The target is a bacterial limonene-1,2-epoxide hydrolase: MIEIKSPAVEQWFECWNSGNIEDLPIADDFTHTSPFGTIEGKKRYLEIVAKNKQDFLGNTLIVTKQITEGTHVCVQFEQSNKNTGLEMTVCEWYELEGDVIKSIRSFYNIGNAEITG

The starting binder is an antibody Fv: VH: EVQLVQSGAEVKKPGASVKVSCKASGYTFTDYDMHWVRQAPGQGLEWIGGIDPEDNSLVYRRKFQGRVTMTADTSTSTVYMELSSLRSEDTAVYYCARSDGNYELGVWGQGTLVTVSS VL: DVQVTQSPSSLSASVGDRVTITCRSSQSILNPFGINDLSWYLHKPGKAPQLLIYEASKRASGVPDRFSGSGSGTDFTLTISSLQPEDFATYYCMQLYLVFLTFGQGTKVEIK

Structure prediction before any mutation:
């Protein structure tokens, strides 16, 4: 795992890897966009994550690449979950505001046919 | 009894915006989420997004990113959905629906026809 | 976008027939978290959709016993045990993943 230079982004991965989702360093007006849709609001996001915590348990996120430009960080990581057996490569763009994450845009492959690796 | 009453039909030109209202009664407005679902002519049902009226937090489908917003006015127990940059394919009947715990749409409004034509 | 596929797209049946509609999500292949919940809706022209089944198998209030739901994971079934004339409608499954809702494309049931 490469060193993450942004403290907020580092804490994001530490929280997910440890399961301490209540400490996610996100702004009050945080937005999270994935292939499924957008969630707006810190309270809404944390409620969703808490409600689905068992599905998130067992995730391991290993950062493989990082690019930083100003208040934007892009991270490529490998996500695995031993409870479900799936592995995937994810690319996330973080927009920072001070010590917190203002927004995330998450990109990952959702195609029908996935080649192993 | 629980009721959702929507605003009347709208006719809009491409590029315009539309704002549809959904007035709730018969329950504690802030205890339930409100969702918006549409059906274009000859098409199936399509979920647009939802709002928690307590704090106006939103969820919505990626295809509506940048074009949809929703607000809730607790003083009037009314949710609004605004869709901007309208296209002809946005012609549809738009429904509001109340969800219990974010996963079942048990109570529906009567629908609002939005027609987008030049 | 995530796809939820219903089968068949349409069917014709006689009053009294047993009708089965299936709903399958491609989501479990693409997402290790799976589907959180699945519900079934009835929709007639000129009327609002009506909730029939929630949590895969629980009937909504006022829904007749002839409607039943079953399934888990990515494969779900709505069964109408004895089709009635008022059951002529389009039926939709709706998938919940986290907070994101996705309708199937619908199944039109025509009574012949």
């Amino acid at each position: 795992m490469i060193e993450i230079k942004s403290p907020a982004v580092e804490q994001w991965f530490e929280c997910w890897n440890s399961g301490n989702i209540e400490d996610l360093p996100i702004a009050d007006d945080f937005t999270h966009t994935s292939p499924f849709g957008t969630i707006e609001g810190k309270k809404r996001y944390l409620e969703i994550v808490a409600k689905n915590k068992q599905d998130f348990l067992g995730n391991t996120l290993i950062v493989t690449k990082q690019i930083t430009e100003g208040t934007h960080v892009c991270v490529q990581f490998e996500q695995s979950n031993k409870n479900t057996g799936l592995e995937m490569t994810v690319c996330e763009w973080y927009e920072l505001e001070g010590d917190v994450i203002k927004s995330i845009r998450s990109f990952y492959n959702i195609g029908n046919a996935e080649i192993t690796g | 009894e629980v009721q959702l009453v929507q605003s009347g039909a709208e006719v809009k030109k491409p590029g315009a915006s539309v704002k549809v209202s959904c007035k709730a009664s018969g329950y504690t407005f802030t205890d339930y989420d409100m969702h918006w679902v549409r059906q274009a002519p000859g098409q199936g049902l399509e979920w647009i997004g939802g709002i928690d009226p307590e704090d106006n937090s939103l969820v919505y489908r990626r295809k509506f990113q940048g074009r949809v917003t929703m607000t809730a006015d607790t003083s009037t127990s009314t949710v609004y959905m605004e869709l901007s940059s309208l296209r002809s394919e946005d012609t549809a009947v738009y429904y509001c629906a109340r969800s219990d715990g974010n996963y079942e749409l048990g109570v529906w409004g009567q629908g609002t026809l939005v027609t987008v034509s030049s | 976008d995530v796809q939820v596929t219903q089968s068949p797209s349409s069917l014709s049946a006689s009053v009294g027939d047993r009708v089965t509609i299936t709903c399958r999500s491609s989501q479990s292949i693409l997402n290790p978290f799976g589907i959180n919940d699945l519900s079934w809706y009835l929709h007639k022209p000129g009327k609002a959709p009506q909730l029939l089944i929630y949590e895969a198998s629980k009937r909504a209030s006022g829904v007749p016993d002839r409607f039943s739901g079953s399934g888990s994971g990515t494969d779900f079934t709505l069964t109408i045990s004895s089709l009635q004339p008022e059951d002529f409608a389009t039926y939709y499954c709706m998938q919940l993943y986290l907070v994101f809702l996705t309708f199937g494309q619908g199944t039109k049931v025509e009574i012949k």

The site centres on target residues Phe36 to Glu40 and a neighbouring helix bearing Lys43, Arg44 and Ile48. VH pairs with the backbone of Thr38 and Glu40 and forms salt bridges to Lys43 and Arg44. VL covers the hydrophobic Phe36, Ile39 and Ile48, while its CDR-L1 reaches Phe56, Leu86 and Ile110.

Binder residues carry VH or VL and are numbered sequentially along each chain; unmarked residues are the target's. All structures and binding effects here come from computation rather than measurement. Each variant is built on, and compared with, the running best.

## Variant 1

How does VH p.Asp55Arg/VL p.Leu30Ile/p.Asn31Phe affect the starting design?

The predicted effect is negative, so the start remains the running best. Originally VL Leu30 rests on Ile110, while the other two positions only graze the target. The variant cannot be placed reliably, so its contacts offer no explanation.

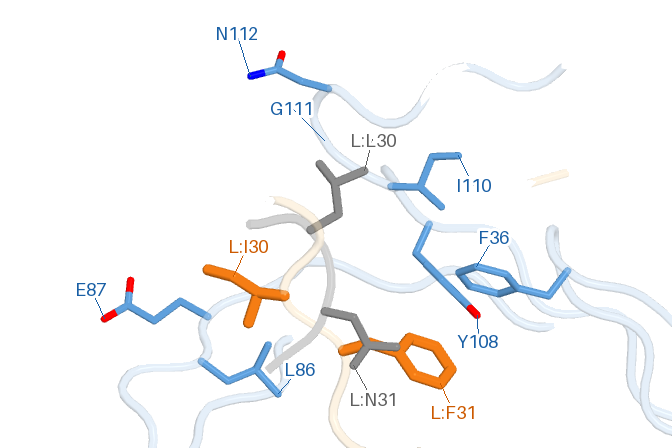
VL p.Leu30Ile/p.Asn31Phe near Phe36, Leu86 and Ile110, with old side chains gray, new ones orange and target residues blue. In every panel, a dashed line is a polar contact in that particular model; the text goes by what most predictions agree on, which may be fewer bonds.

## Variant 2

What does VL p.Pro32Ser/p.Phe33Tyr do?

Its predicted effect is positive, and both edits carry forward. These CDR-L1 positions go from touching Thr84, Leu86, Asp55 and Phe56 to sharing Leu86, and VL Ile29 gains Phe36 and Ile110. Removing a rigid proline may let the loop resettle, though neither edit is tested alone.

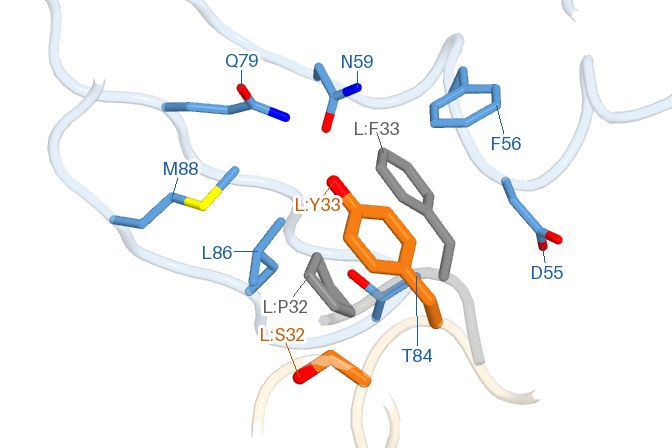
VL p.Pro32Ser/p.Phe33Tyr beside Asp55, Phe56, Thr84 and Leu86.

## Variant 3

How does VL p.Gly34Lys/p.Val99Gly fare?

With a positive predicted effect, it becomes the running best. VL position 34 has no lasting contact either way, and VL Gly99 gives up valine's packing against Ile39 and Ile48. New contacts appear at Ala113 and Gly117, so the binder may sit differently; the local contacts alone do not explain the gain.

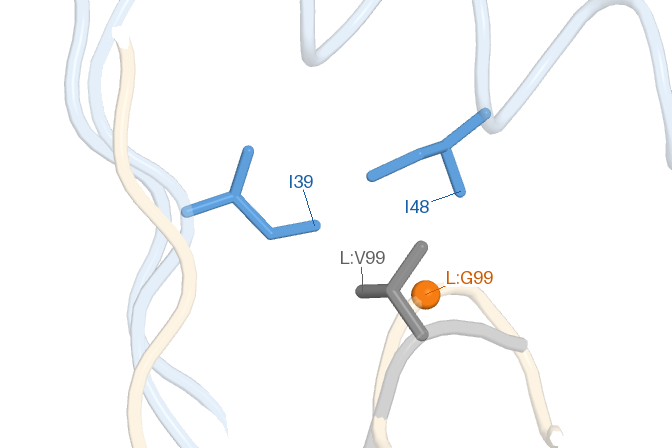
VL p.Val99Gly beside Ile39 and Ile48.

## Variant 4

What follows from VH p.Asn102Ser/VL p.Ser32Tyr?

The predicted effect is neutral, and the running best stands. VL Tyr32 extends serine's Thr84 contact to Gly85 and Leu86, while VH position 102 loses a faint touch on Lys51. Lost contacts at Ile115 and Gly117 may offset the added packing.

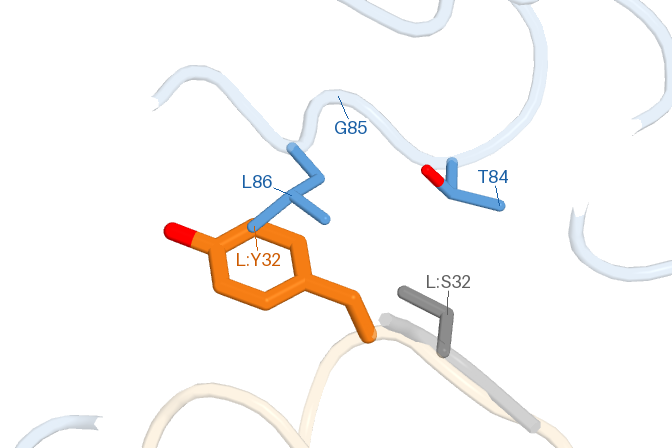
VL p.Ser32Tyr with Thr84, Gly85 and Leu86.

## Variant 5

Where does VH p.Leu58Ile/VL p.Tyr97Phe rank?

It is predicted to be neutral and is not kept. VH Ile58 loses leucine's packing on Glu40 but retains the backbone hydrogen bond. VL Phe97 meets Phe36 as tyrosine does, suggesting that the hydroxyl matters little.

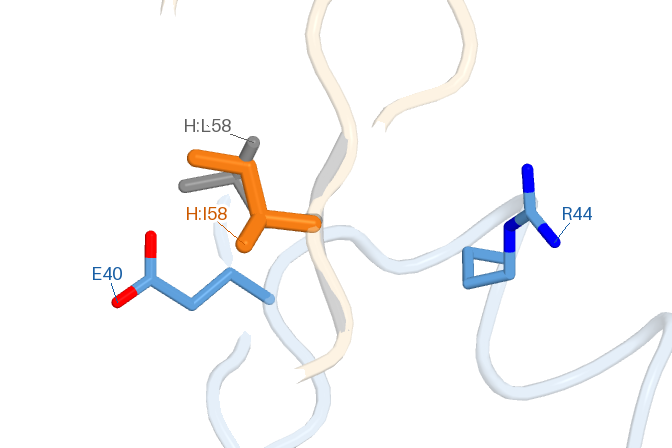
VH p.Leu58Ile near Glu40 and Arg44.

## Variant 6

What happens with VL p.Ser32Val/p.Tyr33Phe/p.Ala56Val?

The prediction is about unchanged, and the running best stays. VL Val32 adds Leu86 to the Thr84 contact, whereas VL Phe33 loses tyrosine's contact with Asp55; the two may cancel. VL position 56 makes no stable contact in either form.

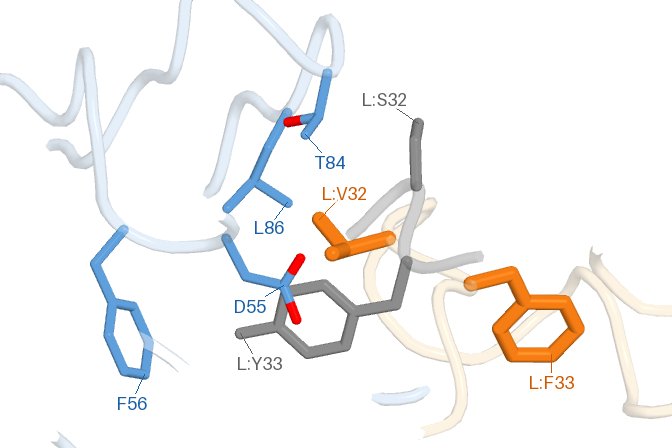
VL p.Ser32Val/p.Tyr33Phe with Asp55, Phe56, Thr84 and Leu86.

## Variant 7

How does VH p.Tyr103Gln/VL p.Ile35Asn/p.Tyr97Ile compare?

The predicted effect is positive, and all three edits join the running best. VL Ile97 keeps tyrosine's contact with Phe36, while the other new residues make no steady contact. VL Ser26 gains a hydrogen bond to the Glu114 backbone and VL Gln27 meets Ile110, as VH releases Ile115 and Gly117. The benefit may be indirect and belongs to the set.

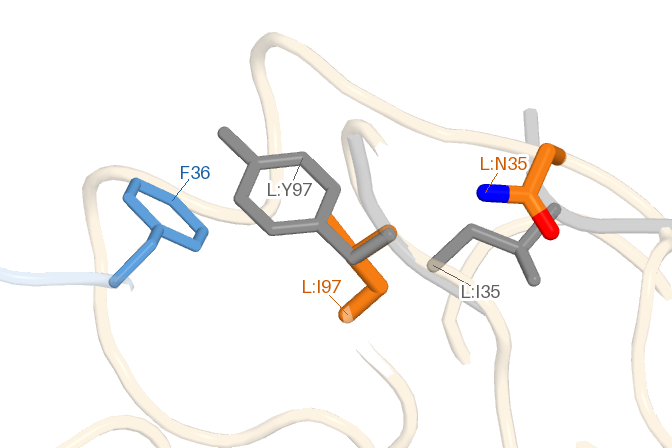
VL p.Ile35Asn/p.Tyr97Ile shown with Phe36.

## Variant 8

What is the effect of VH p.Asp33Asn/VL p.Ser32Asn?

It is predicted to be negative, and both edits are dropped. Uncharged VH Asn33 loses the salt bridge to Arg44, and the VH Ser57 hydrogen bond to that arginine also goes. This plausibly explains the decline, although VL position 32 also shifts from Leu86 to Thr84.

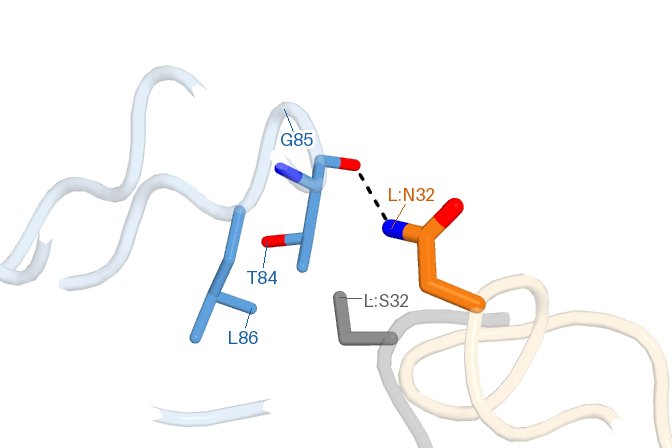
VL p.Ser32Asn beside Thr84, Gly85 and Leu86.

## Variant 9

How does VL p.Tyr33Phe/p.Phe100Arg perform?

A strongly negative predicted effect rules it out. In the running best, VL Tyr33 touches Asp55 and Phe56, and VL Phe100 lies along Phe36 to Ile39. No dependable structure emerges for the variant. Since VL p.Tyr33Phe also occurs in neutral variant 6, a charge on that hydrophobic patch is the likelier cause.

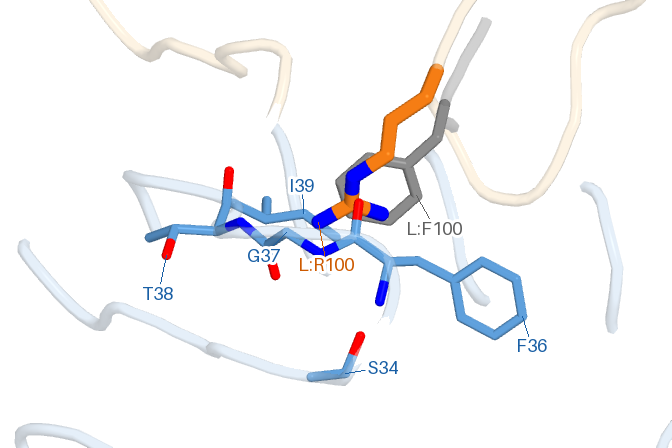
VL p.Phe100Arg with Phe36, Gly37, Thr38 and Ile39.

## Variant 10

What comes of VH p.Asp55Trp/VL p.Leu98Ser?

The predicted effect is large and negative, so neither edit stays. VL Leu98 presses against Phe36 and Asn52, whereas small, polar serine makes only glancing contacts. VH Trp55 gains packing on Lys43 but removes a negative charge near it. Either change could be costly.

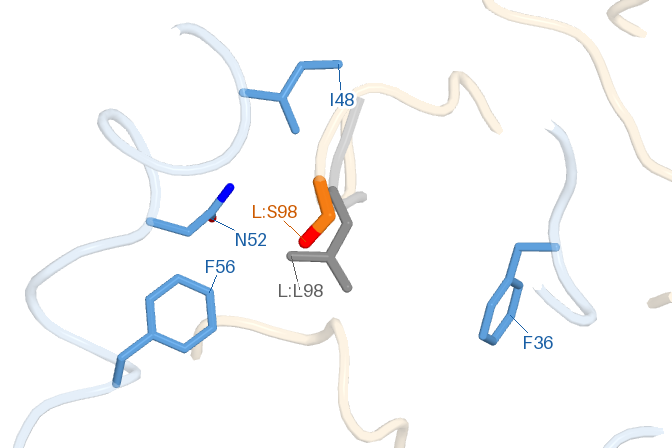
VL p.Leu98Ser among Phe36, Ile48, Asn52 and Phe56.

## Variant 11

Where does VH p.Leu58Lys/VL p.Ser32His land?

Its predicted effect is neutral, leaving the running best in place. VH Lys58 adds a salt bridge to Glu40, and VL His32 adds a hydrogen bond to the Thr84 backbone. However, VH Tyr60 loses its Glu40 hydrogen bond and Thr38 packing, which may balance the gains.

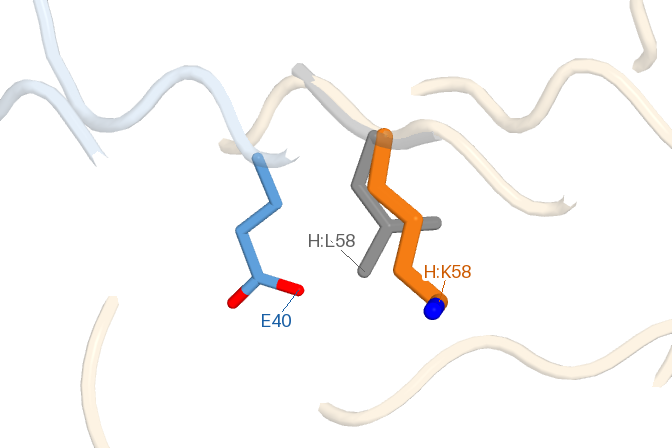
VH p.Leu58Lys beside Glu40.

## Variant 12

What does VH p.Glu54His/VL p.Gly99Ile bring?

The predicted effect is strongly negative, and the pair is discarded. VH His54 loses glutamate's salt bridge to Lys43. VL Ile99 restores packing on Ile39 and Ile48, yet variant 3 improves while shedding those contacts. Lost charge, added bulk or both may be responsible.

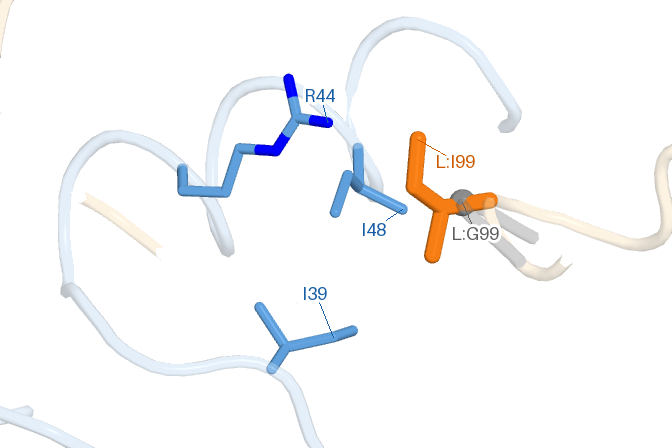
VL p.Gly99Ile near Ile39, Arg44 and Ile48.

## Variant 13

How does VL p.Ser32Arg/p.Tyr33Glu turn out?

The running best holds, as the predicted effect is negative. VL Arg32 leaves Leu86 and merely brushes Thr84, and VL Glu33 loses the ring's contacts with Asp55 and Phe56. Repulsion between glutamate and Asp55 may contribute.

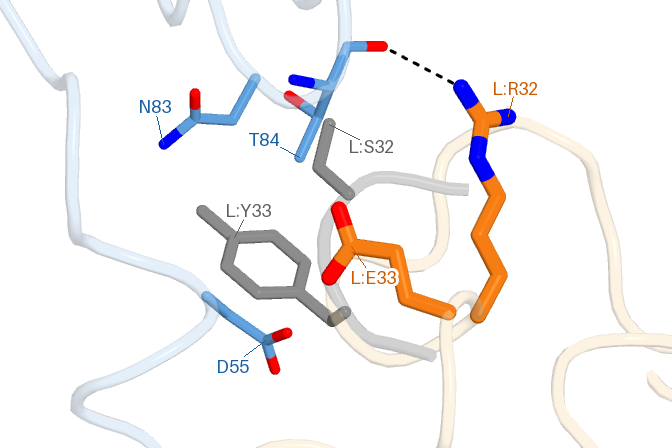
VL p.Ser32Arg/p.Tyr33Glu near Asp55, Asn83 and Thr84, with the old binder overlaid on the new pose.

## Variant 14

What results from VL p.Ile29Glu/p.Phe100Tyr?

This pair has a negative predicted effect and is set aside. VL Ile29 nestles against Met88, Tyr108 and Ile110 and bonds to the Ile110 backbone; glutamate moves to Leu86 and Glu87, perhaps because charge suits that hydrophobic cluster poorly. VL Tyr100 keeps most of phenylalanine's packing and adds hydrogen bonds to the Gly37 and Thr38 backbone.

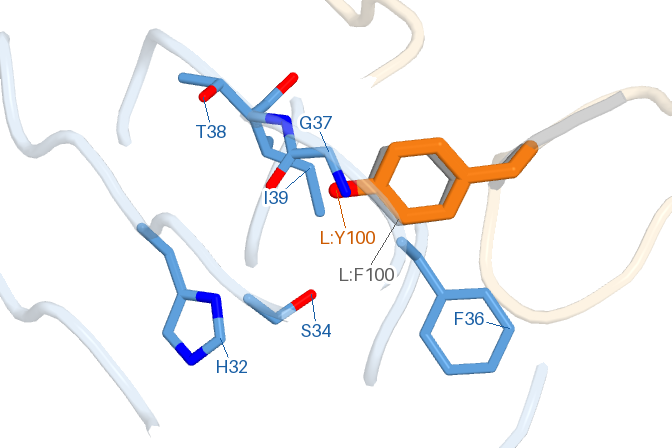
VL p.Phe100Tyr along Phe36 to Ile39.

## Variant 15

How does VH p.Asp55Tyr/p.Asn102Leu/VL p.Ser28Met rank?

Its predicted effect is strongly negative, and nothing carries forward. VH Leu102 replaces a hydrogen bond to Lys51 with packing, and VH Tyr55 puts a ring against Lys43 in place of a nearby acid. Both lysines may prefer their earlier neighbours. VL Met28 loses serine's light contact with Ile110 and Gly111.

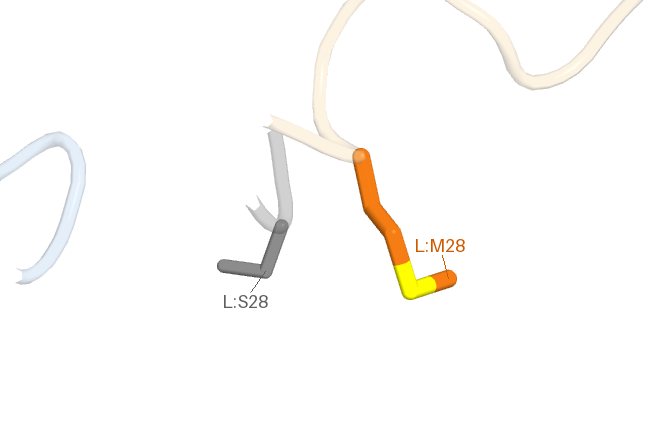
VL p.Ser28Met, with the old binder overlaid on the new pose and no target residue near enough to draw.

## Variant 16

What does VH p.Ile51Pro/p.Leu58Phe/VL p.Ser32Gly do?

It has a large negative predicted effect and is not adopted. VH Phe58 preserves the Glu40 contacts, but VL Gly32 loses Leu86. VH Pro51 gives up a marginal Arg44 contact and may distort CDR-H2, where VH Ser57 loses its hydrogen bond.

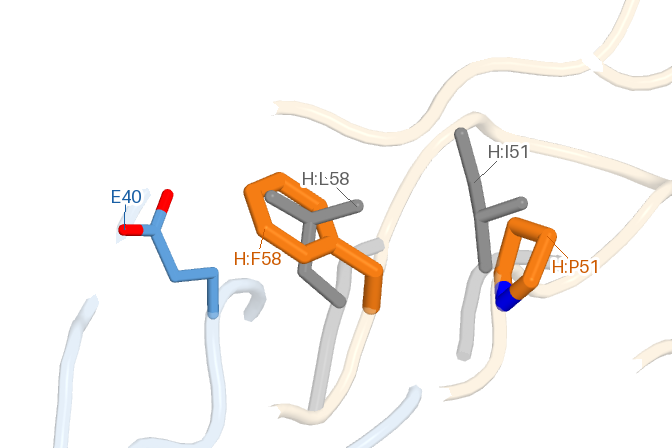
VH p.Ile51Pro/p.Leu58Phe shown with Glu40.

## Variant 17

How does VH p.Val59Tyr/VL p.Lys34Arg fare?

The predicted effect is negative, so the running best is unchanged. VH Tyr59 keeps valine's packing on Ile39 and Arg44 and gains a hydrogen bond to Arg44, but VH Ser57 loses its own, possibly a poor exchange. VL Arg34, like lysine, only skims Asp55.

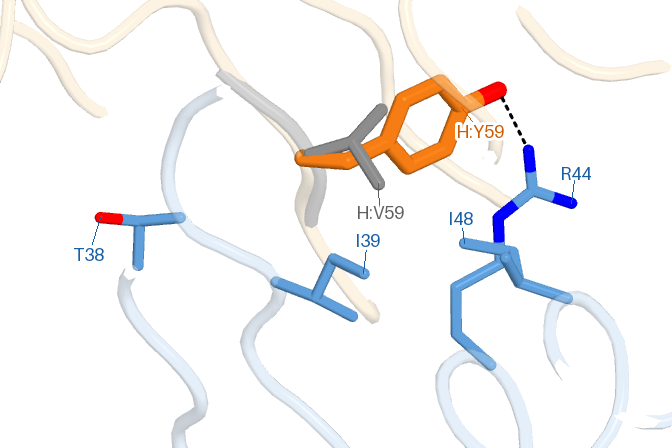
VH p.Val59Tyr among Thr38, Ile39, Arg44 and Ile48.

## What the target favors

The overall best is variant 7, which includes the edits of variants 2 and 3 and is predicted to bind far better than the start: VH: EVQLVQSGAEVKKPGASVKVSCKASGYTFTDYDMHWVRQAPGQGLEWIGGIDPEDNSLVYRRKFQGRVTMTADTSTSTVYMELSSLRSEDTAVYYCARSDGNQELGVWGQGTLVTVSS VL: DVQVTQSPSSLSASVGDRVTITCRSSQSILNSYKNNDLSWYLHKPGKAPQLLIYEASKRASGVPDRFSGSGSGTDFTLTISSLQPEDFATYYCMQLILGFLTFGQGTKVEIK

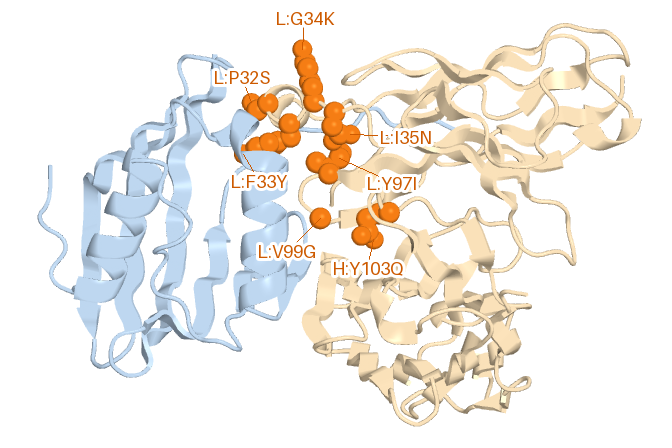
The final complex, with the target pale blue, the binder pale orange and side chains that differ from the start as orange spheres.

Because edits come in groups, preferences at single positions are inferences. On the target's helix, the predictions favor acidic and polar partners: VH Asp33 and VH Ser57 for Arg44, VH Glu54 for Lys43, and VH Asn102 and VL Asp37 for Lys51. VH positions 58 and 60 pair with Glu40 and Thr38 through the backbone, a bond that survives every side chain tried at VH position 58.

Around Phe36, they favor hydrophobic VL Ile97, VL Leu98 and VL Phe100, with glycine at VL position 99. In CDR-L1, they favor hydrophobic VL Ile29 against Ile110 and an aromatic ring at VL position 33, while VL position 32 accepts several side chains.

The predictions argue against charge at VL positions 29, 33 and 100, replacing the acids at VH positions 33, 54 and 55, and losing the bond between VH Ser57 and Arg44, even when new contacts form in exchange.